# Fitting a nanobody to peptidyl-prolyl cis-trans isomerase C

A cysteine sits beside a proline in a loop of our target, peptidyl-prolyl cis-trans isomerase C, at the edge of a largely hydrophobic site. What should a nanobody offer such a surface? Every structure and binding effect here is inferred by computation rather than observed.

Target: MFKTAAAVHILVKHKEQAEDIIKQLNNGANFGALAKRYSSCPSAKKGGDLGEFKRGQMVPQFDKVAFSGELLVPHLVKTKFGWHVVKVLYRT

Starting nanobody: QLQLVESGGGLVQAGGSMRLSCAASGTISNYWMGWHRQAPGKQRELVAKIYDGITDYDDSVKGRFTISRDNTKNTVYLQMNSLKVEDTAVYYCAAGLPVSNRPEYWGQGTQVTVSS

This is the structural model for those sequences.
């Protein structure tokens, strides 16, 4: 059972924005650059980087992806804050 | 890096009121902001938290304490009314990302002492 994960994310208001960002990522766009341009989360200044966090530290929908989702691919996640494009970097 | 500086603490009589302020070094609008306190010999505990107009309070302070924020001044407030000796603690301002329940930034704290 993994105890920690590291992830990057981009938070936008509308699902269509998040889906377009995923298309751009799949076409080779830089995650950090898209985060700085589009994300409304303060982590945008760090390219969307959330650093390492423990299981249970993030909101449930985010936590589920962080600890069970495929690594290094963009995931679409809905929370009460909006729509997230999440890429899980590693777990330990 | 967001820096947080508390002010407004001091000595107050039981039943009195006090207002704490937390000045931030940058924009706070997209952070949740909160107040924690640590009484002697106890662990630091959440007192109040605010994000996007939604507030959350520890049961021991409901109806007595009010958290608020002024995003144009990058400042958070804790209005403390009907103070009790049990409210004596060092009060810390905190900030975190909306998706996370752990504070990312802490102030250095301000002492509140409630005398009977």
């Amino acid at each position: 059972m993994f105890k920690t994960a590291a992830a990057v994310h981009i938070l936008v208001k509308h699902k269509e924005q998040a889906e377009d960002i995923i298309k751009q990522l799949n076409n080779g766009a830089n995650f950090g650059a898209l985060a700085k341009r589009y994300s409304s989360c303060p982590s945008a200044k760090k390219g969307g980087d959330l650093g390492e966090f423990k299981r249970g530290q993030m909101v449930p929908q985010f936590d589920k992806v962080a600890f069970s989702g495929e690594l290094l691919v963009p995931h679409l996640v809905k929370t009460k804050f909006g729509w997230h494009v999440v890429k899980v970097l590693y777990r330990t | 890096q967001l820096q947080l500086v508390e002010s407004g603490g001091g000595l107050v009589q039981a039943g009195g009121s006090m207002r704490l302020s937390c000045a931030a070094s940058g924009t706070i609008s997209n952070y949740w902001m909160g107040w924690h306190r640590q009484a002697p010999g106890k662990q630091r505990e959440l007192v109040a938290k605010i994000y996007d107009g939604i507030t959350d309070y520890d049961d021991s302070v409901k109806g007595r304490f009010t958290i608020s924020r002024d995003n144009t001044k990058n400042t958070v407030y804790l209005q403390m009314n009907s103070l009790k000796v049990e409210d004596t603690a060092v009060y810390y301002c905190a900030a975190g990302l909306p998706v996370s329940n752990r504070p990312e930034y802490w102030g250095q704290g301000t002492q509140v002492t409630v005398s009977s």

Numbering runs sequentially along each chain, without an antibody scheme. The cysteine and proline are target C41 and P42. The binder's CDR1 loop meets that proline, CDR2 meets target F81, and CDR3 stretches across the site. We compare each variant with the incumbent, the best design so far.

## The cysteine loop and the phenylalanine

Binder L97 rests against target C41 and P42. Does L97H leave affinity intact?

Result: No, predicted affinity drops, and no reliable pose emerges. A rigid ring may fit poorly where a more flexible chain lay.

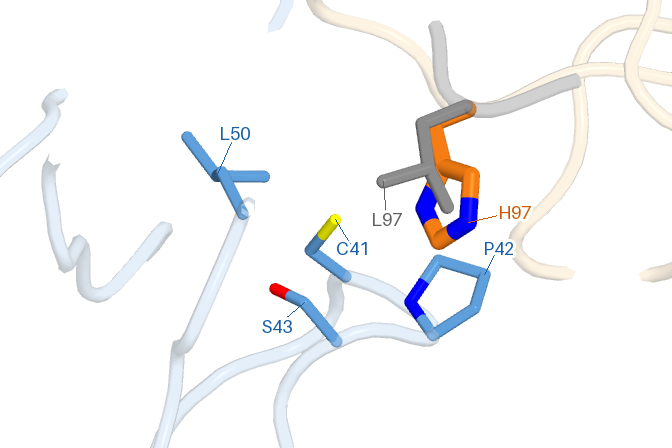
L97H, with the old side chain gray, the new one orange, and target C41, P42, S43 and L50 blue. In every panel, a dashed line is a polar contact in that particular model; the text goes by what most predictions agree on, which may be fewer bonds.

Binder Y51 touches target F81, while binder R102 lies against target Q57, near the like charge of K54. Do Y51M and R102H disrupt association?

Result: Yes, predicted association suffers. Without a dependable pose, we cannot tell which substitution is responsible.

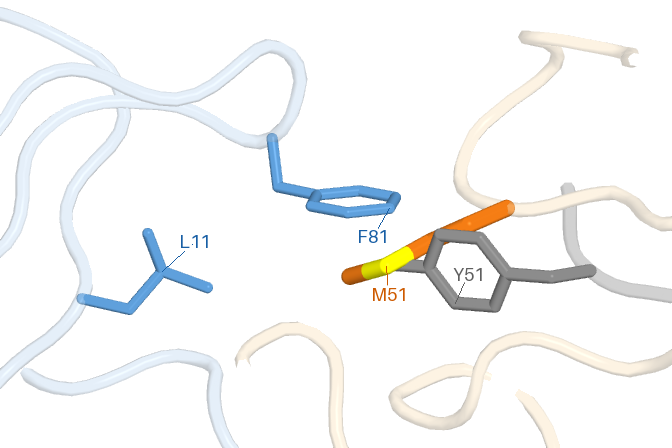
Y51M beside target L11 and F81.

Now Y51W and L97E alter the contacts with target F81 and the cysteine loop together. True or false: this variant binds less tightly than the incumbent.

Result: False; it is predicted to bind more tightly, and both substitutions carry forward. W51 reaches target L11 as well as F81, and E97 hydrogen-bonds to target H9 and S43, although binder N30 loses a hydrogen bond. The broader ring, the new polar bonds, or both may help.

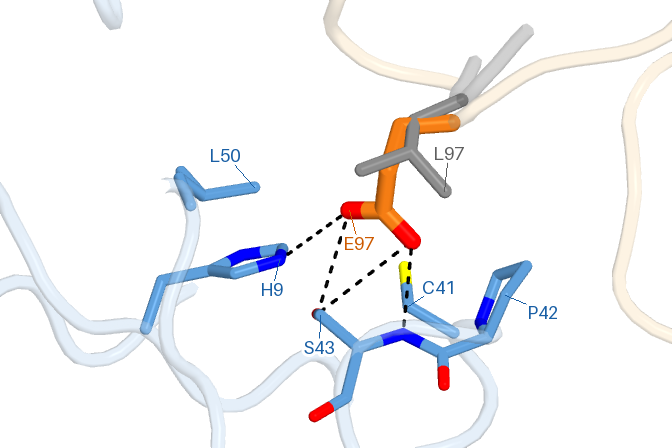
L97E among target H9, P42, S43 and L50.

## CDR3 and the hydrophobic pocket

Near E97 and its hydrogen bonds, binder V99 sits in a pocket including target L50, M58 and F62. Do E97Y and V99Y weaken binding?

Result: Yes, predicted binding is far weaker, with no convincing pose. Two bulky rings probably overcrowd this space.

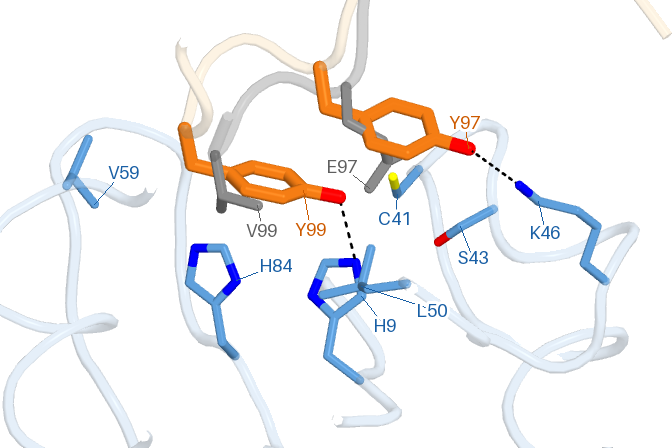
V99Y and E97Y near target H9, S43, L50 and H84.

Binder P98 lies between target C41 and F81. Does affinity survive P98L?

Result: No, computed affinity falls steeply, and the binder's placement becomes uncertain. Leucine is hydrophobic too, so the missing ingredient may be proline's restraint on the backbone.

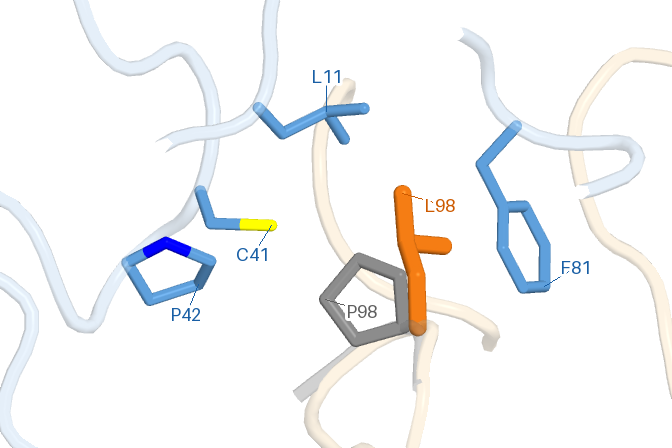
P98L with target L11, C41, P42 and F81.

Binder E97 bonds to target H9 and S43, while binder E104 only grazes target K46. Does shortening both, with E97D and E104D, disrupt association?

Result: Yes, severely, in the prediction. D97 keeps a bond to target S43 but loses H9, D104 has no steady partner, and binder S100 and N101 each lose a hydrogen bond. Aspartate may lack the reach needed at 97.

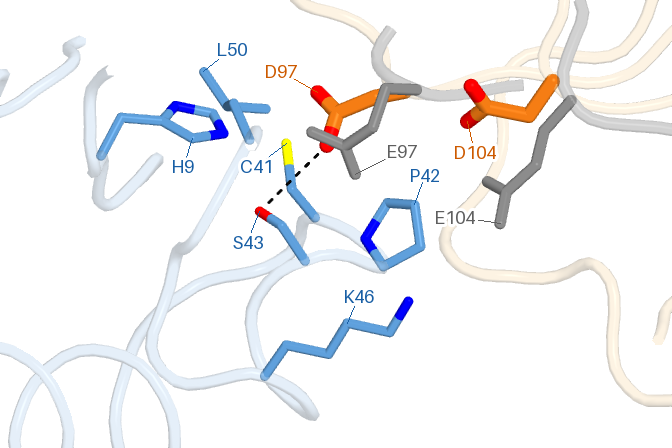
E97D and E104D near target H9, S43 and K46.

P98A puts a smaller residue where proline meets target C41 and F81. True or false: this variant binds less tightly.

Result: True, modelled binding is much looser, and the pose is unresolved. With both larger and smaller replacements failing, proline's ring itself seems to matter.

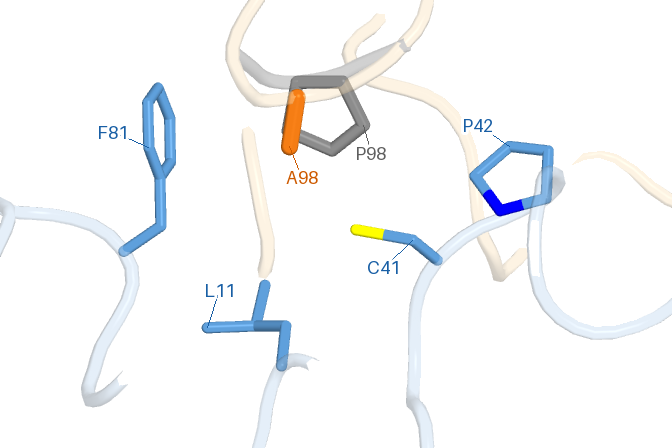
P98A between target C41 and F81.

E97R reverses the charge facing target H9 and S43, and R102K changes the side chain against target Q57. Does the pair weaken binding?

Result: No, predicted binding strengthens, giving a new incumbent. R97 gives up glutamate's hydrogen bonds and lies along target C41 and P42, while K102 makes only glancing contact. Binder W32 gains target F81, and binder P98 takes over target L11 from W51. Length may matter more than charge at 97, though neither substitution is isolated.

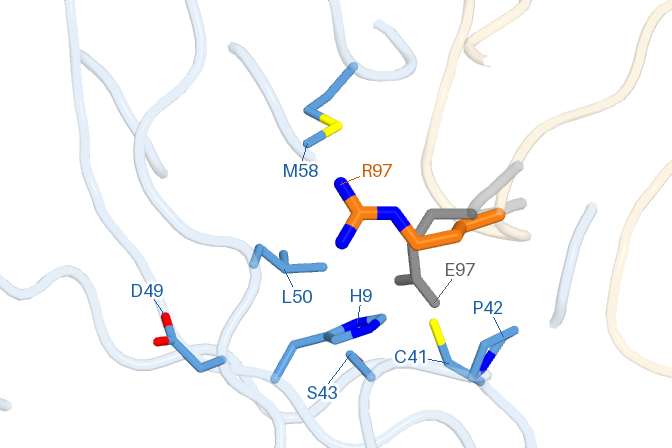
E97R among target H9, C41, P42 and D49.

## Both edges of the site

Binder N30 touches target P42, and binder D52 has no steady target contact. Do N30T and D52G leave affinity intact?

Result: No, expected affinity drops sharply. T30 still meets target P42, and binder R97 slips off target C41. These contacts hardly explain so large a loss; glycine might loosen CDR2.

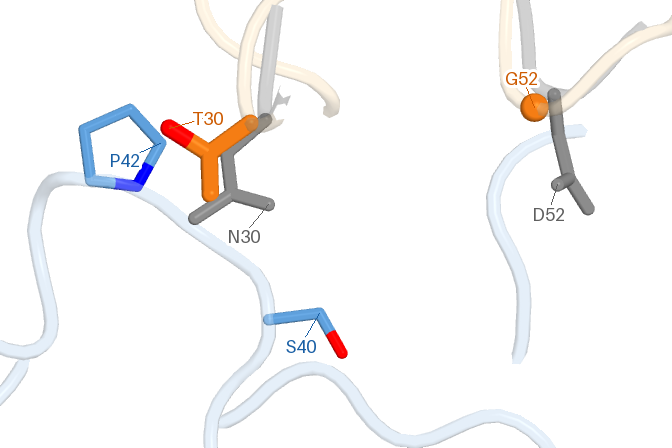
N30T and D52G, with target S40 and P42.

Binder S100 skims target Q57 and M58. Does S100R, joined by N30T beside target P42, disrupt association?

Result: Yes, predicted association is badly disrupted, leaving no trustworthy pose. Arginine may be too large for serine's place.

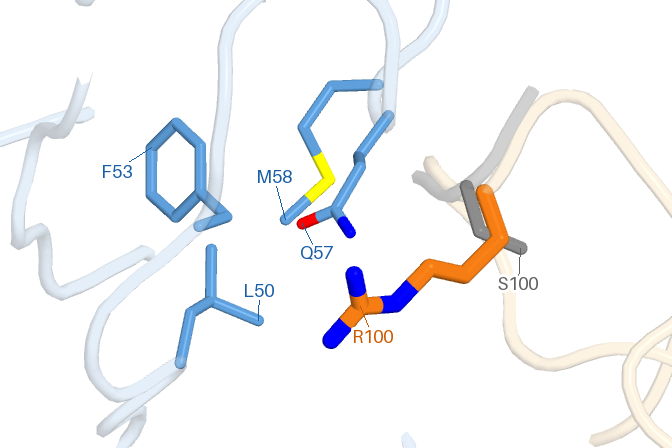
S100R near target F53, Q57 and M58.

Binder R97 spans target C41 and P42. True or false: the R97S variant binds less tightly.

Result: True, it is predicted to bind far less tightly. S97 touches only target P42, which supports the idea that this position needs reach.

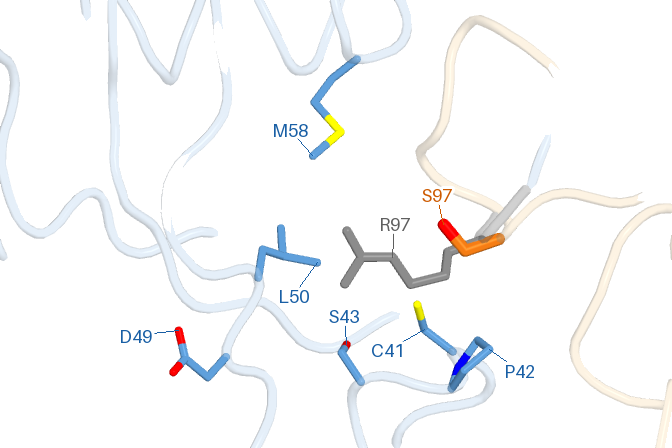
R97S beside target C41, P42 and S43.

Binder N101 pairs its backbone with that of target Q57 and leans on target M58 and V59. Does N101V weaken binding?

Result: Yes, computed binding weakens greatly, and no pose is convincing. Valine branches close to the backbone and may resist the shape this pairing requires.

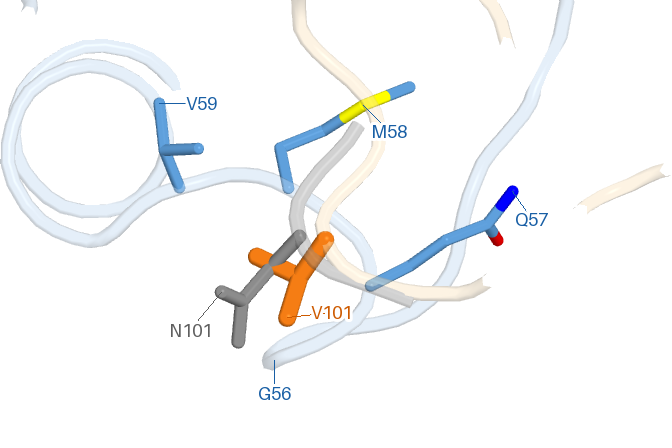
N101V alongside target G56, Q57, M58 and V59.

Binder N30 and R97 share target P42, with the arginine also touching target C41. Do N30T and R97I preserve affinity?

Result: Yes, predicted affinity is about the same, so the incumbent stays. T30 adds target S40, I97 retains target P42, and hydrogen bonds rearrange at binder S100 and N101. Isoleucine may supply bulk that serine lacked. Threonine's tolerance here also casts suspicion on its earlier companions, D52G and S100R.

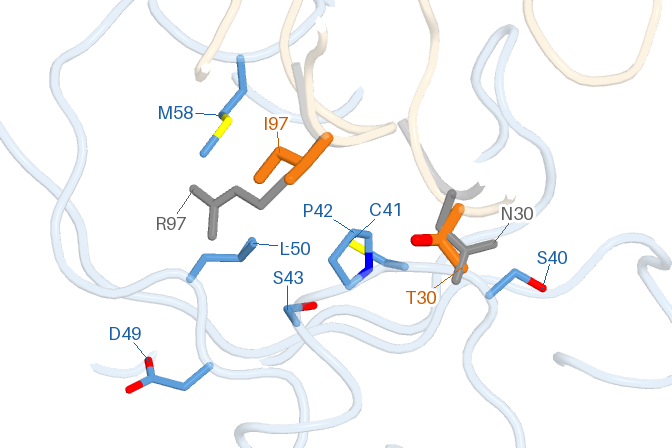
R97I and N30T around target S40, C41 and P42.

## The aromatic contacts of CDR1 and CDR2

Binder Y31 covers target P42, and binder W51 meets target F81. Do Y31N and W51D disrupt association?

Result: Yes, modelled association weakens, and the binder adopts a different pose. N31 has no steady contact, while D51 touches target P42 and forms a salt bridge with target K46. The rings may have helped orient the binder.

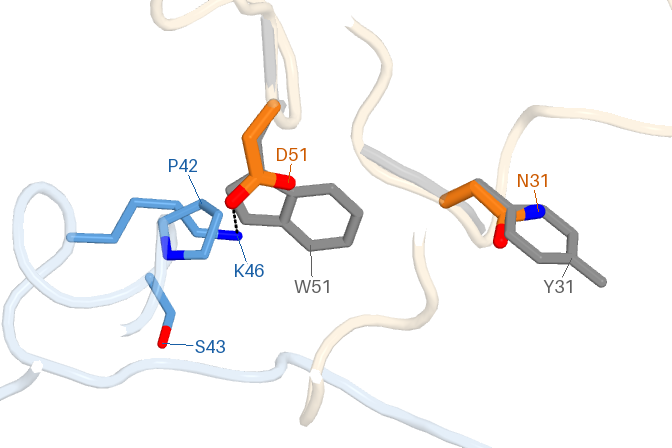
W51D and Y31N near target P42, S43 and K46, with the old binder laid onto the new pose.

Binder W32 rests on target F81, and binder V99 fills the pocket by target M58 and F62. True or false: W32I with V99K loosens binding.

Result: True, predicted binding is far looser, with no reliable placement. Burying lysine's charge among hydrophobic residues is a likely cost, though W32I may contribute.

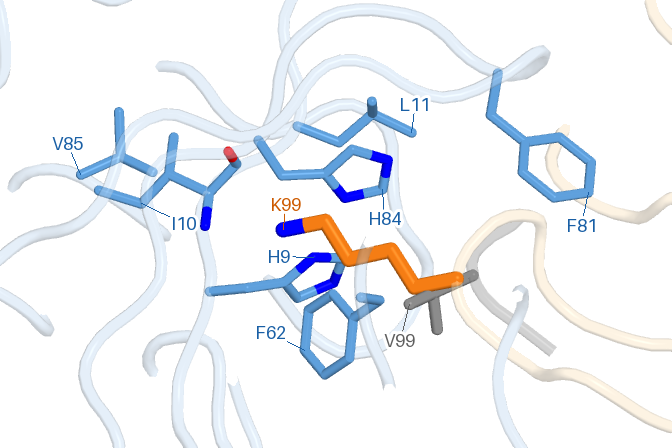
V99K near target H9, F62 and H84, with the variant laid onto the earlier design's pose.

Now change only the tryptophan against target F81. Does W32E weaken binding?

Result: No, it strengthens predicted binding and joins the incumbent. E32 keeps contact with target F81 and adds a salt bridge to target K80, while binder N101 gains a hydrogen bond to the backbone of target G56. The negative charge probably suits a spot where binder K49 and target K80 bring two positive charges together.

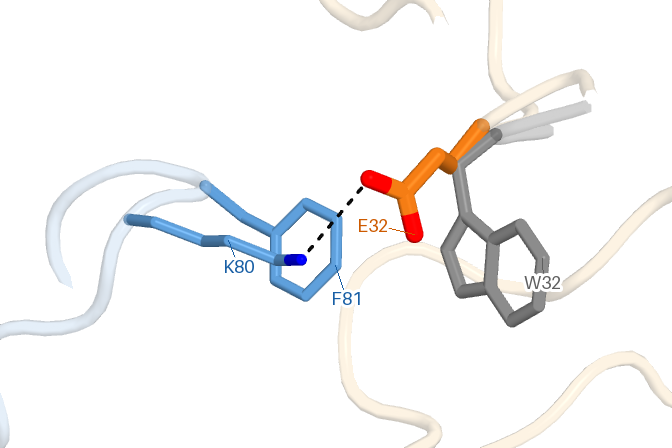
W32E beside target K80 and F81.

## The rim around the pocket

Binder S100 still only brushes target Q57, M58, V59 and F81. Does S100W leave affinity intact?

Result: No, computed affinity plunges. W100 settles against target F53, Q57 and M58, but binder R97 loses target C41 and P42. Bulk on one side may pull CDR3 away from the other.

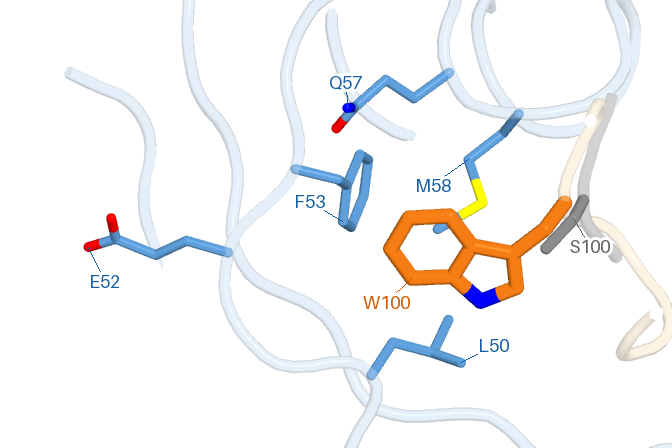
S100W near target F53, Q57 and M58.

Binder N30 touches target S40 and P42, and binder E32 pairs with target K80. Do N30T and E32Y disrupt association?

Result: Yes, predicted association declines. Y32 keeps target F81 but cannot form the salt bridge, which is the likeliest cost. T30 gains target C41 as binder R97 loses it.

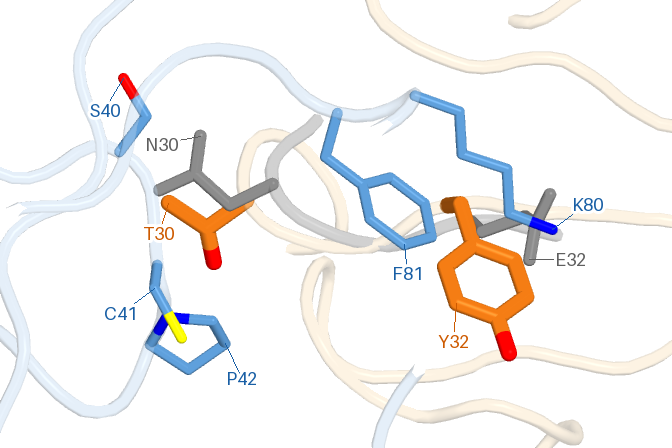
N30T and E32Y with target S40, P42, K80 and F81.

Binder Y31 lies on target P42, while binder K102 scarcely reaches target Q57. True or false: Y31R with K102R binds less tightly.

Result: True, expected binding is much weaker, and the pose is uncertain. Earlier incumbents accommodated arginine at 102, so replacing the tyrosine is the stronger suspect.

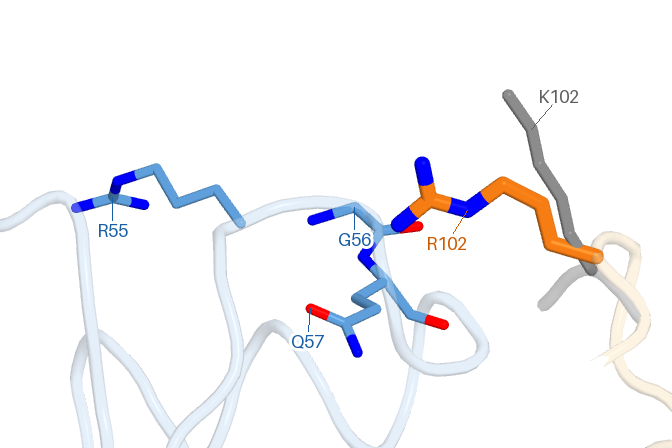
K102R near target R55, G56 and Q57, with the variant laid onto the earlier design's pose.

## The whole interface

The best design carries W32E, Y51W, L97R and R102K. It is predicted to bind far better than the start, with moderate confidence in the modelled interface.

Final nanobody: QLQLVESGGGLVQAGGSMRLSCAASGTISNYEMGWHRQAPGKQRELVAKIWDGITDYDDSVKGRFTISRDNTKNTVYLQMNSLKVEDTAVYYCAAGRPVSNKPEYWGQGTQVTVSS

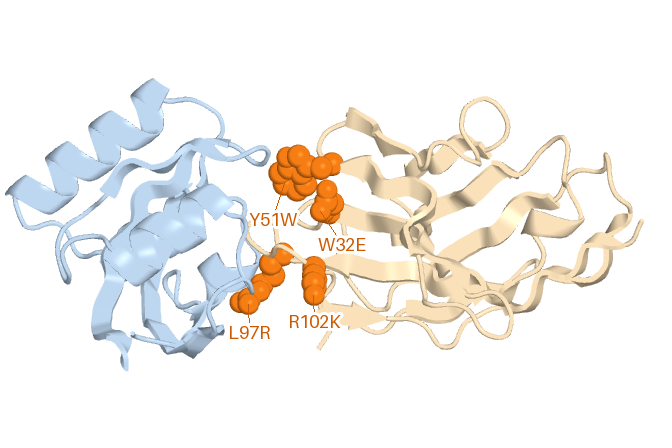
The final complex, with the target pale blue, the binder pale orange, and side chains that differ from the start as orange spheres.

So what does this target want? The predictions favor a CDR3 built around proline at 98, a compact valine at 99 for the pocket, and asparagine at 101, whose backbone pairs with target Q57. Binder position 97 accepts varied chemistry if the side chain is long enough to lie along the cysteine loop, while 100 does best as a small serine. Around this core, they favor aromatic rings at 31 and 51, against target P42 and F81 respectively, and glutamate at 32 to meet target K80.

They disfavor replacing binder P98, putting valine at 101, short or ring-bearing side chains at 97, and bulk at 100. Paired substitutions also caution, less directly, against bulk or charge at 99 and glycine at 52.